# Side chains at the interface of a THUMP domain minibinder

The target is the THUMP domain of the probable tRNA sulfurtransferase from Clostridium perfringens.

Target sequence: DGVIERVKKVFGVKELCLVTQVTGDFDSIKEEGLKKIKESKAKSFKVETNRANKKFPMNSMEVSRAVGGYILSELGDEIEVDIHNPECKLYVEIRGNAYVFTDK

Starting binder sequence: NDEGELSEIELRSLLYEYPMPKAARMQLRSLLRKMRRGEMSRREYRRRILRFLRQVEADPNADPDLKEKVREMVRKFLAQ

The two are predicted to dock like this:
């Protein structure tokens, strides 16, 4: 319900990526982010957010912090943040809807 | 209506943005979880979060950027 897998040309990337589409609200984004990180089996991660929808109530850095914080809150010591050399990068693109995917 | 308390989003963002010892992370996670589940009154939650933030602020070994952010949060919290 609001989760669609699509092949899309991700903004700023010259190749097509498989992404999961969710409704463009924070709760939908954070839950899909958590799911993706769990599926990756990674032990470290970072979140990268691009916000094309300027009316979204959080800026890109706030979204990254909030989504990352939610994932850490849920997974505890199973995972950690590594800004420089993460095992998994979680990407969040916010437009009218949001698109959530990883580099795994 | 009068939410002088820090939002859960702001507090969870500390977990992501700053390094902190495992014990501190687990303490914060526990407080946030109990409040969400209704296992703690808002008054007690407010008191414990402030105590947690003060402990970080006073810790000479805590990350300096975390301490500065915590100082800002404490000021905001008490200004209300």
């Amino acid at each position: 319900d609001g989760v669609i897998e699509r092949v899309k040309k991700v903004f700023g990337v010259k190749e097509l990526c498989l992404v999961t589409q969710v409704t463009g609200d924070f709760d939908s984004i954070k839950e899909e982010g958590l799911k993706k990180i769990k599926e990756s089996k990674a032990k470290s991660f970072k979140v990268e957010t691009n916000r094309a929808n300027k009316k979204f109530p959080m800026n890109s850095m706030e979204v990254s912090r909030a989504v990352g914080g939610y994932i850490l809150s849920e997974l505890g010591d199973e995972i950690e943040v590594d800004i420089h050399n993460p095992e998994c990068k979680l990407y969040v693109e916010i437009r009218g809807n949001a698109y959530v995917f990883t580099d795994k | 209506n009068d939410e002088g308390e820090l939002s859960e989003i702001e507090l969870r963002s500390l977990l992501y943005e700053y390094p902190m010892p495992k014990a501190a992370r687990m303490q914060l996670r526990s407080l946030l979880r109990k409040m969400r589940r209704g296992e703690m009154s808002r008054r007690e939650y407010r008191r414990r979060i402030l105590r947690f933030l003060r402990q970080v602020e006073a810790d000479p070994n805590a990350d300096p950027d975390l301490k500065e952010k915590v100082r800002e949060m404490v000021r905001k919290f008490l200004a209300q």

None of these binders has been made or tested, so every structure and every effect on binding is a prediction.

## Binder helix 1 and the scaffold behind it

The first trial makes the mutation Ser13Thr in helix 1 of the binder, and the variant ranks far lower than the starting design. Ser13 lies against target Arg65, whereas the threonine variant cannot be placed reliably on the target. Threonine keeps the hydroxyl but adds a methyl branch next to the backbone, which may crowd this spot and is less favorable in a helix. The start remains the running best.

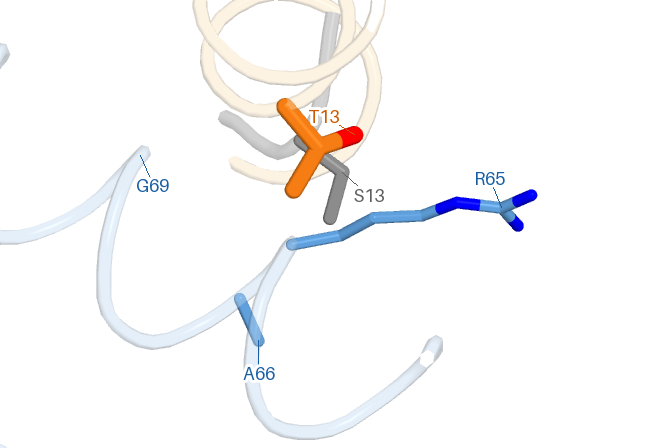
Ser13Thr, with the old side chain in gray, the new one in orange, and target Arg65, Ala66 and Gly69 in blue. The close-ups each come from a single predicted structure, whose polar contacts are dashed; the text counts only contacts that most of the models share.

Trial 2 introduces Tyr45Arg in binder helix 3 and yields a better predicted binder. Neither the tyrosine nor the arginine touches the target consistently, so the contacts do not explain the gain. An effect on the binder's own fold or overall charge is possible. Tyr45Arg is carried forward in the new running best.

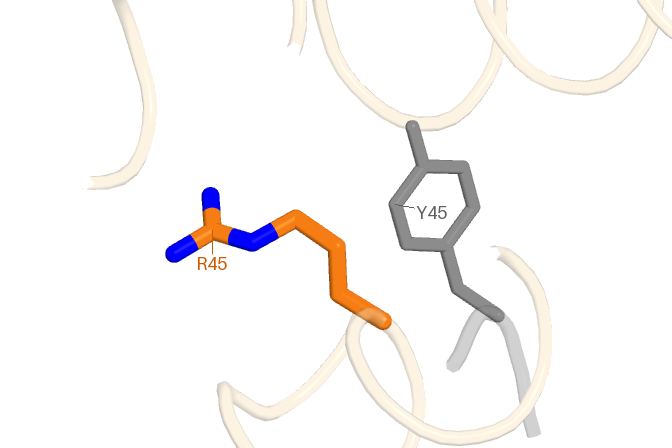
Tyr45Arg, with no target residue near enough to be drawn.

In trial 3, Arg12Lys in binder helix 1 underperforms the running best in silico and is dropped. Arg12 rests against target Gly69, Tyr70 and Ser73, with its positive charge close to that of target Lys30. Lysine keeps the like-charge pairing and still meets Gly69 and Tyr70, but no longer reaches Ser73. It seems to retain the drawback of arginine while giving up some of its packing.

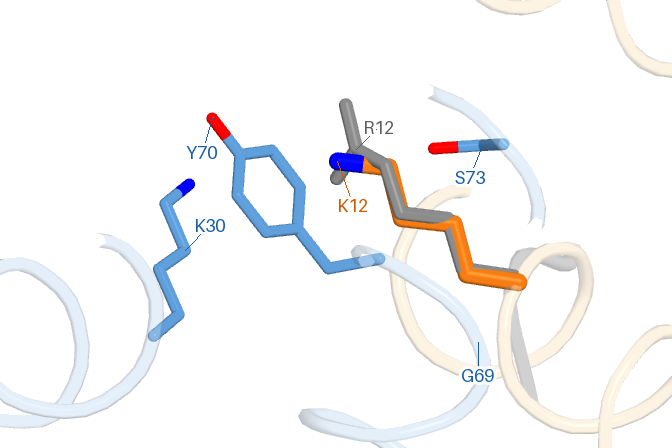
Arg12Lys beside target Lys30, Gly69, Tyr70 and Ser73.

Trial 4 makes Tyr16Arg, further along the same helix, and the variant is predicted to bind far worse. Tyr16 sits among target Phe45, Arg65, Gly68, Leu72, Val81 and Ile83, and forms a hydrogen bond to the backbone of target Val47. This largely nonpolar pocket suits an aromatic ring with a polar tip. With arginine, no dependable binding arrangement emerges, probably because the ring is gone and a charge is costly to bury. Tyr16 stays.

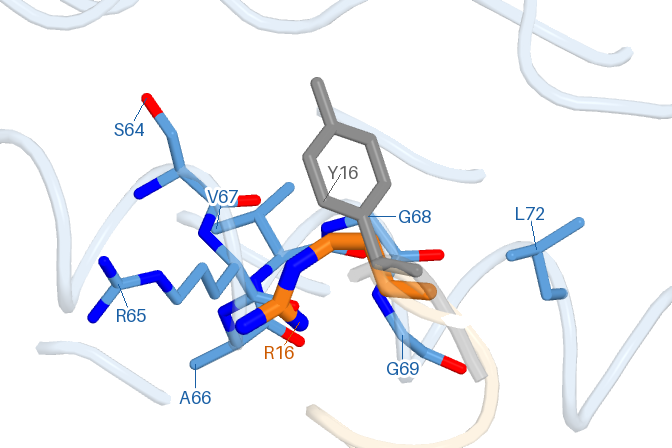
Tyr16Arg laid onto the earlier design's pose, with target residues including Ser64, Arg65, Gly68 and Leu72.

## Around target Phe26 and Glu74

Trial 5 combines Ile9Gly in binder helix 1 with Arg36Lys in helix 2. The pair ranks far lower, and neither mutation is kept. In the running best, Ile9 makes a hydrophobic contact with target Phe26 and Arg36 forms a salt bridge with target Glu74, while the variant's position on the target is uncertain. Glycine removes the nonpolar side chain, and lysine keeps the charge with a shorter reach. Either or both could be responsible.

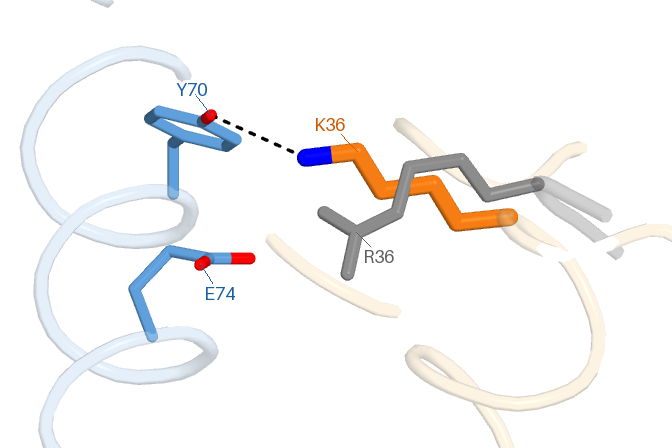
Arg36Lys with target Tyr70 and Glu74.

Trial 6 changes binder position 36 alone, as Arg36Tyr, and gives a much poorer predicted binder. A neutral ring cannot replace the salt bridge to target Glu74, and the variant finds no convincing placement. Loss of the charge, the shape of the ring, or both may lie behind the result. The running best keeps Arg36.

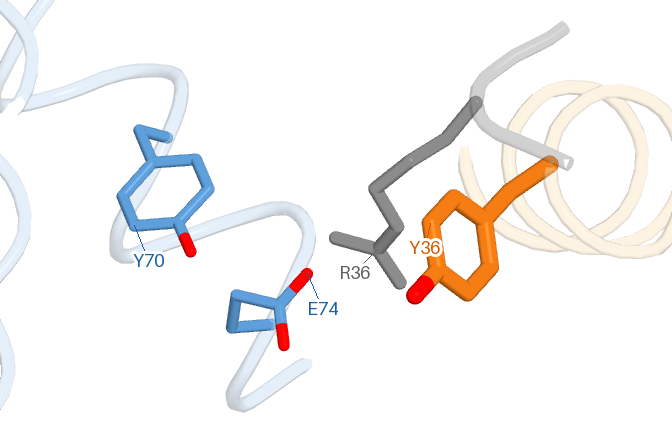
Arg36Tyr next to target Tyr70 and Glu74.

With Ile9Glu in binder helix 1, trial 7 underperforms by a wide margin in silico and is set aside. Isoleucine offers target Phe26 a hydrocarbon surface, whereas glutamate brings a charge that prefers water, and the complex can no longer be modelled with confidence. The likely lesson is that position 9 needs a nonpolar side chain, which also fits the variant containing Ile9Gly.

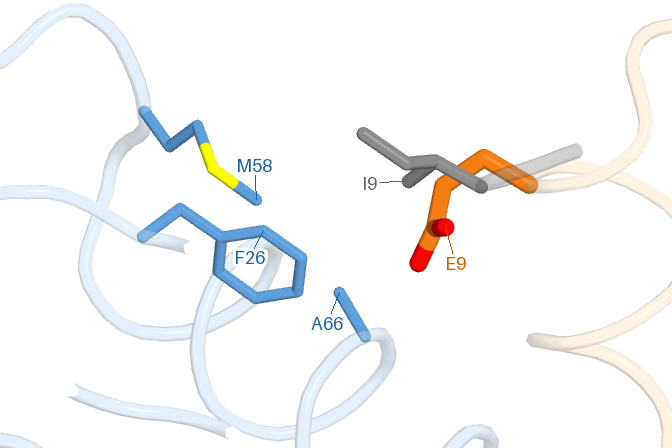
Ile9Glu with target Phe26, Met58 and Ala66.

Trial 8 places Met40Ile in the loop after binder helix 2, and the design ranks lower. Neither side chain has a lasting partner on the target, so the interface offers no explanation. A branched residue might suit the loop less well than flexible methionine, but that is conjecture. Met40 is retained.

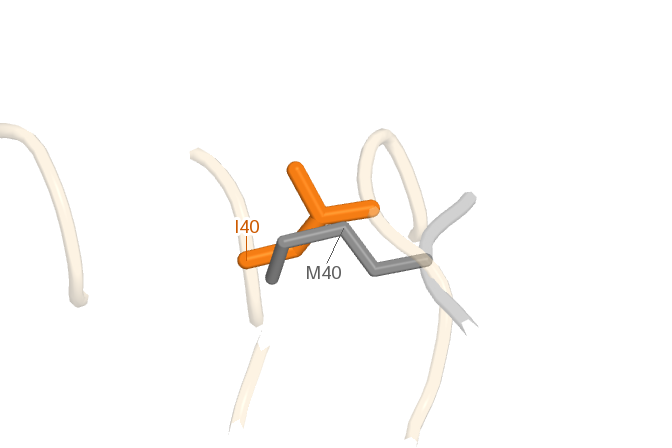
Met40Ile, with no target residue close enough to appear.

## Along the target helix from Arg65 to Ser73

Trial 9 makes Glu17Tyr in binder helix 1, and this variant is predicted to bind much worse. Glu17 lies alongside target Arg65 and forms a salt bridge with it. Tyrosine still touches Arg65 and even forms a hydrogen bond to it, but supplies no opposite charge. Since contact survives, the charge pairing appears to be what matters here. The running best is unchanged.

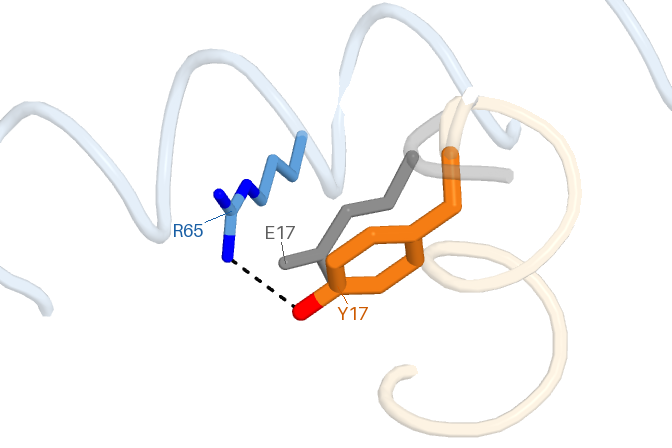
Glu17Tyr and target Arg65.

Trial 10 makes Arg12Gly in the same helix, and the variant far outperforms the running best in silico. Arginine's contacts with target Tyr70 and Ser73 disappear, as does its closeness to the like charge of target Lys30. Glycine only grazes target Arg65 and Gly69. Meanwhile, binder helix 2 gains contacts: Arg29 forms a hydrogen bond to the backbone of target Glu74, Leu32 meets target Ser73, and Arg33 makes a salt bridge with target Glu74.

One reading is that removing a long, positive side chain relieves repulsion and lets helix 2 settle against the target. Lysine, being long and positive too, would offer no such relief. A residue can thus make contacts of its own and still hold a design back. Arg12Gly joins Tyr45Arg in the running best.

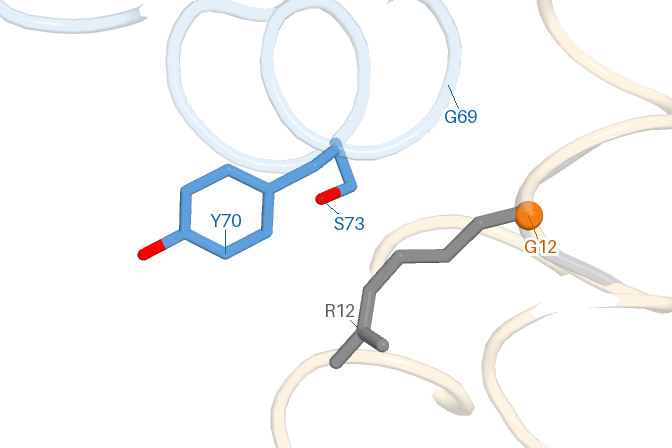
Arg12Gly opposite target Gly69, Tyr70 and Ser73.

Trial 11 pairs Ser13Asp in binder helix 1 with Arg29Met in helix 2, and the result ranks far lower. Before the change, Ser13 touches target Arg65, while Arg29 lies over target Ser73 and Gly76 and donates hydrogen bonds to the backbone of target Ser73 and Glu74. Afterwards the binder has no well-defined place on the target. Aspartate adds size and charge, and methionine cannot donate those hydrogen bonds, but this trial cannot separate the effects. Both mutations are discarded.

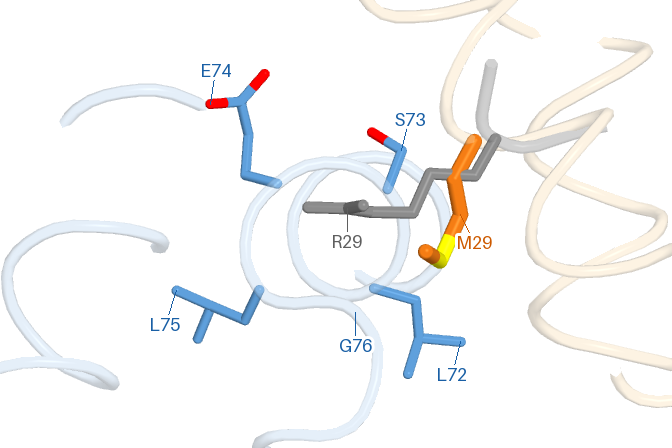
Arg29Met with the target stretch from Leu72 to Gly76.

Leu15Val, in binder helix 1, gives a far poorer predicted binder in trial 12. Leucine reaches target Leu72 and Ser73. The shorter valine keeps Leu72 but exchanges Ser73 for target Gly69, and the neighboring binder residue Tyr16 loses touch with target Phe45. This suggests that leucine's length and shape help seat the tyrosine in its pocket, and that being hydrophobic is not enough. Leu15 stays.

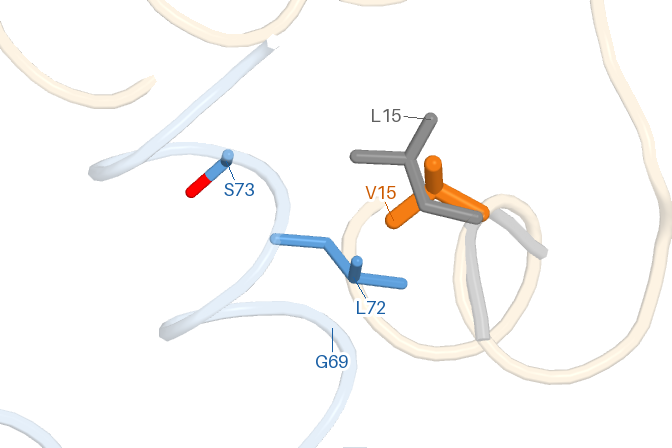
Leu15Val near target Gly69, Leu72 and Ser73.

Trial 13 brings together Gly12Ser in binder helix 1 and Lys22Ser in helix 2, and the variant is predicted to bind worse. Ser12 rests against target Gly69, which glycine only brushes, while Ser22 loses the salt bridge that lysine makes with target Asp77. Renewed crowding at position 12 and the missing charge pair are both plausible causes. Neither mutation is isolated, and neither is carried forward.

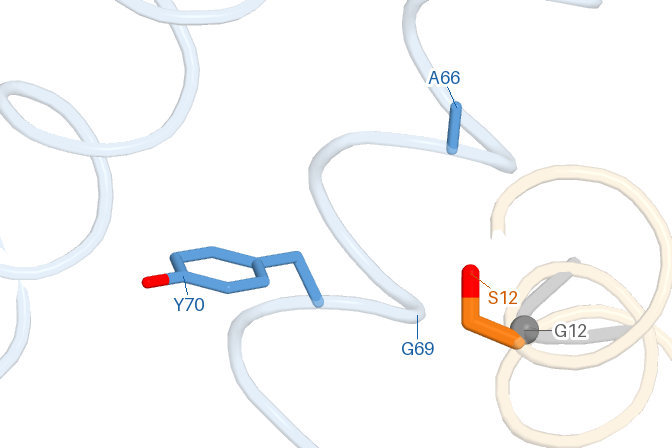
Gly12Ser with target Ala66, Gly69 and Tyr70.

Trial 14 takes Ser13Asp on its own, and it ranks far below the running best. Aspartate preserves serine's contact with target Arg65 and adds a salt bridge to it, so the contacts alone do not account for the drop. Taken with Ser13Thr, the result suggests that this binder position has little tolerance for anything larger than serine. It also shows that Ser13Asp could be enough to explain trial 11. Serine is kept.

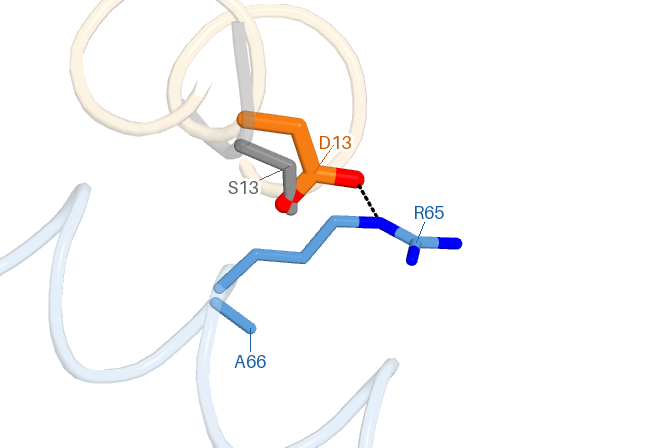
Ser13Asp beside target Arg65 and Ala66.

## Binder helices 1 and 2 around target Leu72 to Gly76

In trial 15, Arg29Ile in binder helix 2 ranks about level with the running best. Isoleucine still touches target Ser73, but gives up arginine's backbone hydrogen bonds and its contact with target Gly76. The salt bridges from binder Lys22 to target Asp77 and from binder Arg33 to target Glu74 also go. In return, Arg33 gains a hydrogen bond to the backbone of target Ser73, and binder Arg36 is no longer near the like charge of target Lys30. These changes may roughly cancel, and the running best keeps Arg29.

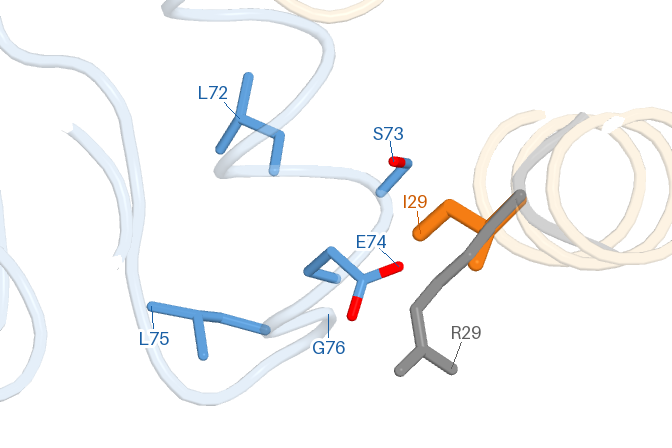
Arg29Ile alongside target Leu72, Ser73, Glu74, Leu75 and Gly76.

Trial 16 combines Ser7Leu in binder helix 1 with Leu32Val in helix 2, and the design is predicted to bind better. Position 7 makes no consistent contact with the target as either serine or leucine. Val32 only skims target Ser73, where leucine sits more firmly, and binder Arg33 now lies against that serine. The smaller valine may make room for Arg33, and leucine may stabilize helix 1, but neither mutation can be credited alone. Both enter the running best.

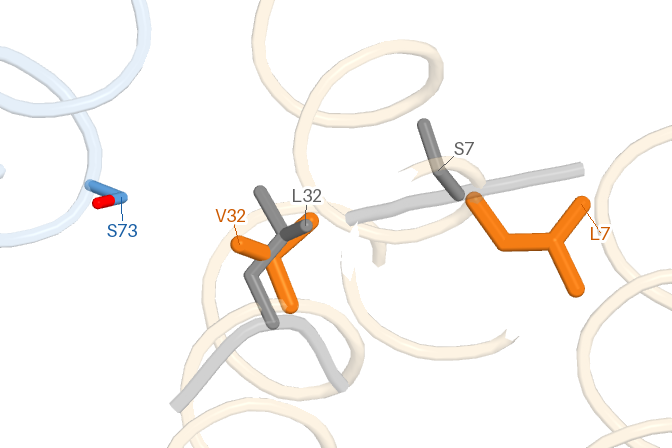
Leu32Val and Ser7Leu, shown with target Ser73.

Trial 17 makes Tyr16Asp in binder helix 1, which underperforms heavily in silico and is rejected. Tyrosine fills the pocket lined by target Phe45, Val47, Leu72, Val81 and Ile83 and bonds to the Val47 backbone, whereas the aspartate variant has no trustworthy fit to the target. Positive and negative replacements have now both fared badly, which points to a need for an uncharged, space-filling side chain.

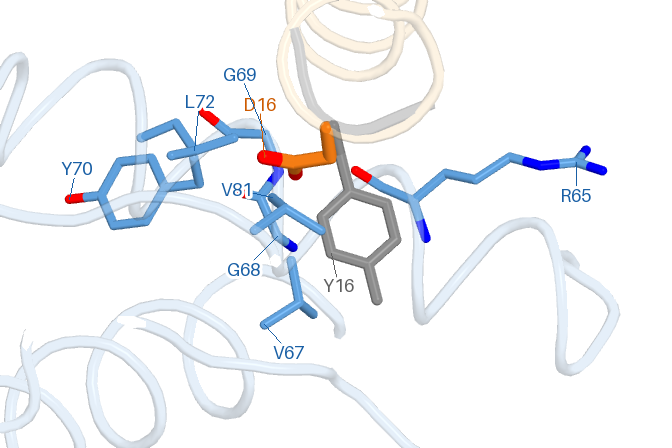
Tyr16Asp superimposed on the earlier design's pose, with target residues including Arg65, Gly68, Leu72 and Val81.

Arg29Leu, in binder helix 2, is the mutation in trial 18, and it gives a poorer predicted binder. Leucine keeps the contacts with target Ser73 and Gly76 but cannot make arginine's hydrogen bonds. Binder Lys22 loses its salt bridge to target Asp77. Binder Arg33 loses its packing against target Ser73 and its salt bridge to target Glu74, though it gains a hydrogen bond to the Glu74 backbone. Arg29Ile suffers similar losses in the earlier running best without falling in rank, so the contacts do not fully explain this outcome. The mutation is not kept.

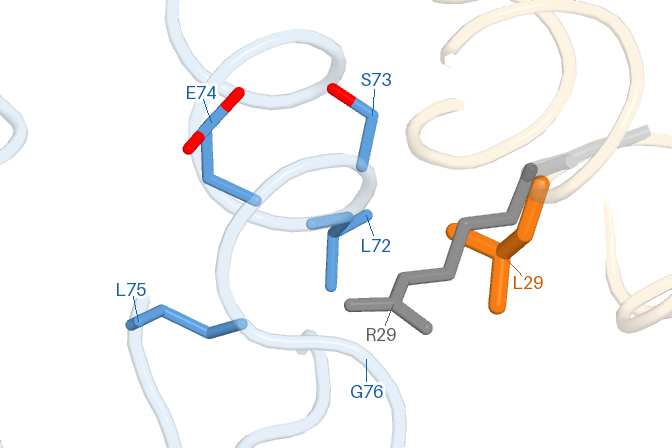
Arg29Leu with target residues Leu72 through Gly76.

Trial 19 makes Arg29Ile and Arg33Thr together in binder helix 2, and predicted binding is about unchanged. Ile29 still meets target Ser73, while Thr33 hardly reaches it. The arginines' hydrogen bonds to the target backbone are gone, along with the salt bridge from Arg33 to target Glu74. Binder Arg25, however, gains a hydrogen bond to the backbone of target Gly76. As in trial 15, another arginine on this helix may partly compensate. The running best stays as it is.

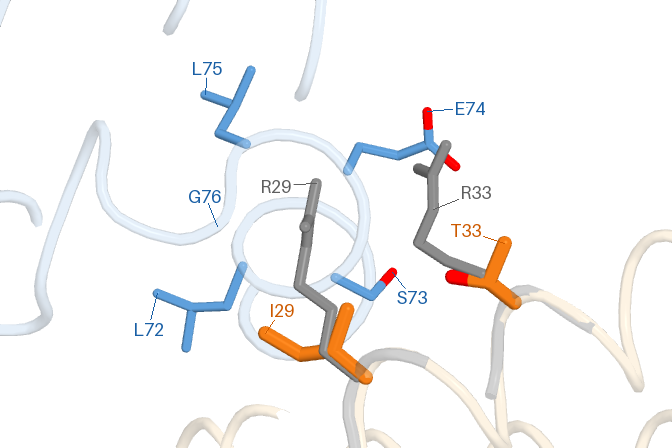
Arg29Ile and Arg33Thr beside the target segment from Leu72 to Gly76.

## The interface as a whole

The best design overall is the one from trial 16. It carries Ser7Leu, Arg12Gly, Leu32Val and Tyr45Arg, ranks far higher than the start, and has a confidently predicted interface.

Final binder sequence: NDEGELLEIELGSLLYEYPMPKAARMQLRSLVRKMRRGEMSRRERRRRILRFLRQVEADPNADPDLKEKVREMVRKFLAQ

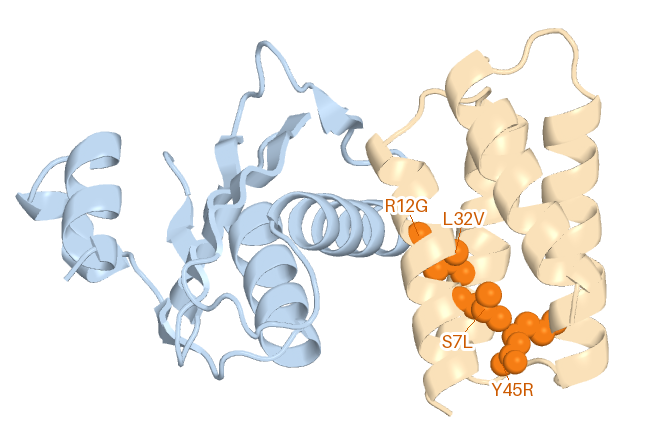
The whole final complex, with the target in pale blue, the binder in pale orange, and side chains that differ from the start as orange spheres.

The predictions favor a binder anchored by helix 1. Its Tyr16 fills the target's nonpolar pocket and bonds to the backbone of target Val47, its Leu15 covers target Leu72 and Ser73, and its Ile9 gives target Phe26 a hydrophobic partner. Target Arg65 is best met by a negative charge at binder position 17 and a small serine at position 13. At binder position 12, facing target Gly69, glycine is strongly favored over arginine.

On binder helix 2, the predictions favor Arg36 paired with target Glu74. Binder Lys22, Arg29 and Arg33 add polar contacts along target Ser73 to Asp77, but these look more negotiable, since isoleucine at position 29 is tolerated with or without threonine at 33. Away from the interface, arginine at binder position 45 and methionine at 40 are preferred, while Leu7 and the lightly touching Val32 are supported only as a pair.

The binder changes to avoid, according to the predictions, are a charge at position 9 or 16, a long positive side chain at 12, threonine or aspartate at 13, valine at 15, leucine at 29, and tyrosine in place of the salt-bridging residues at 17 and 36.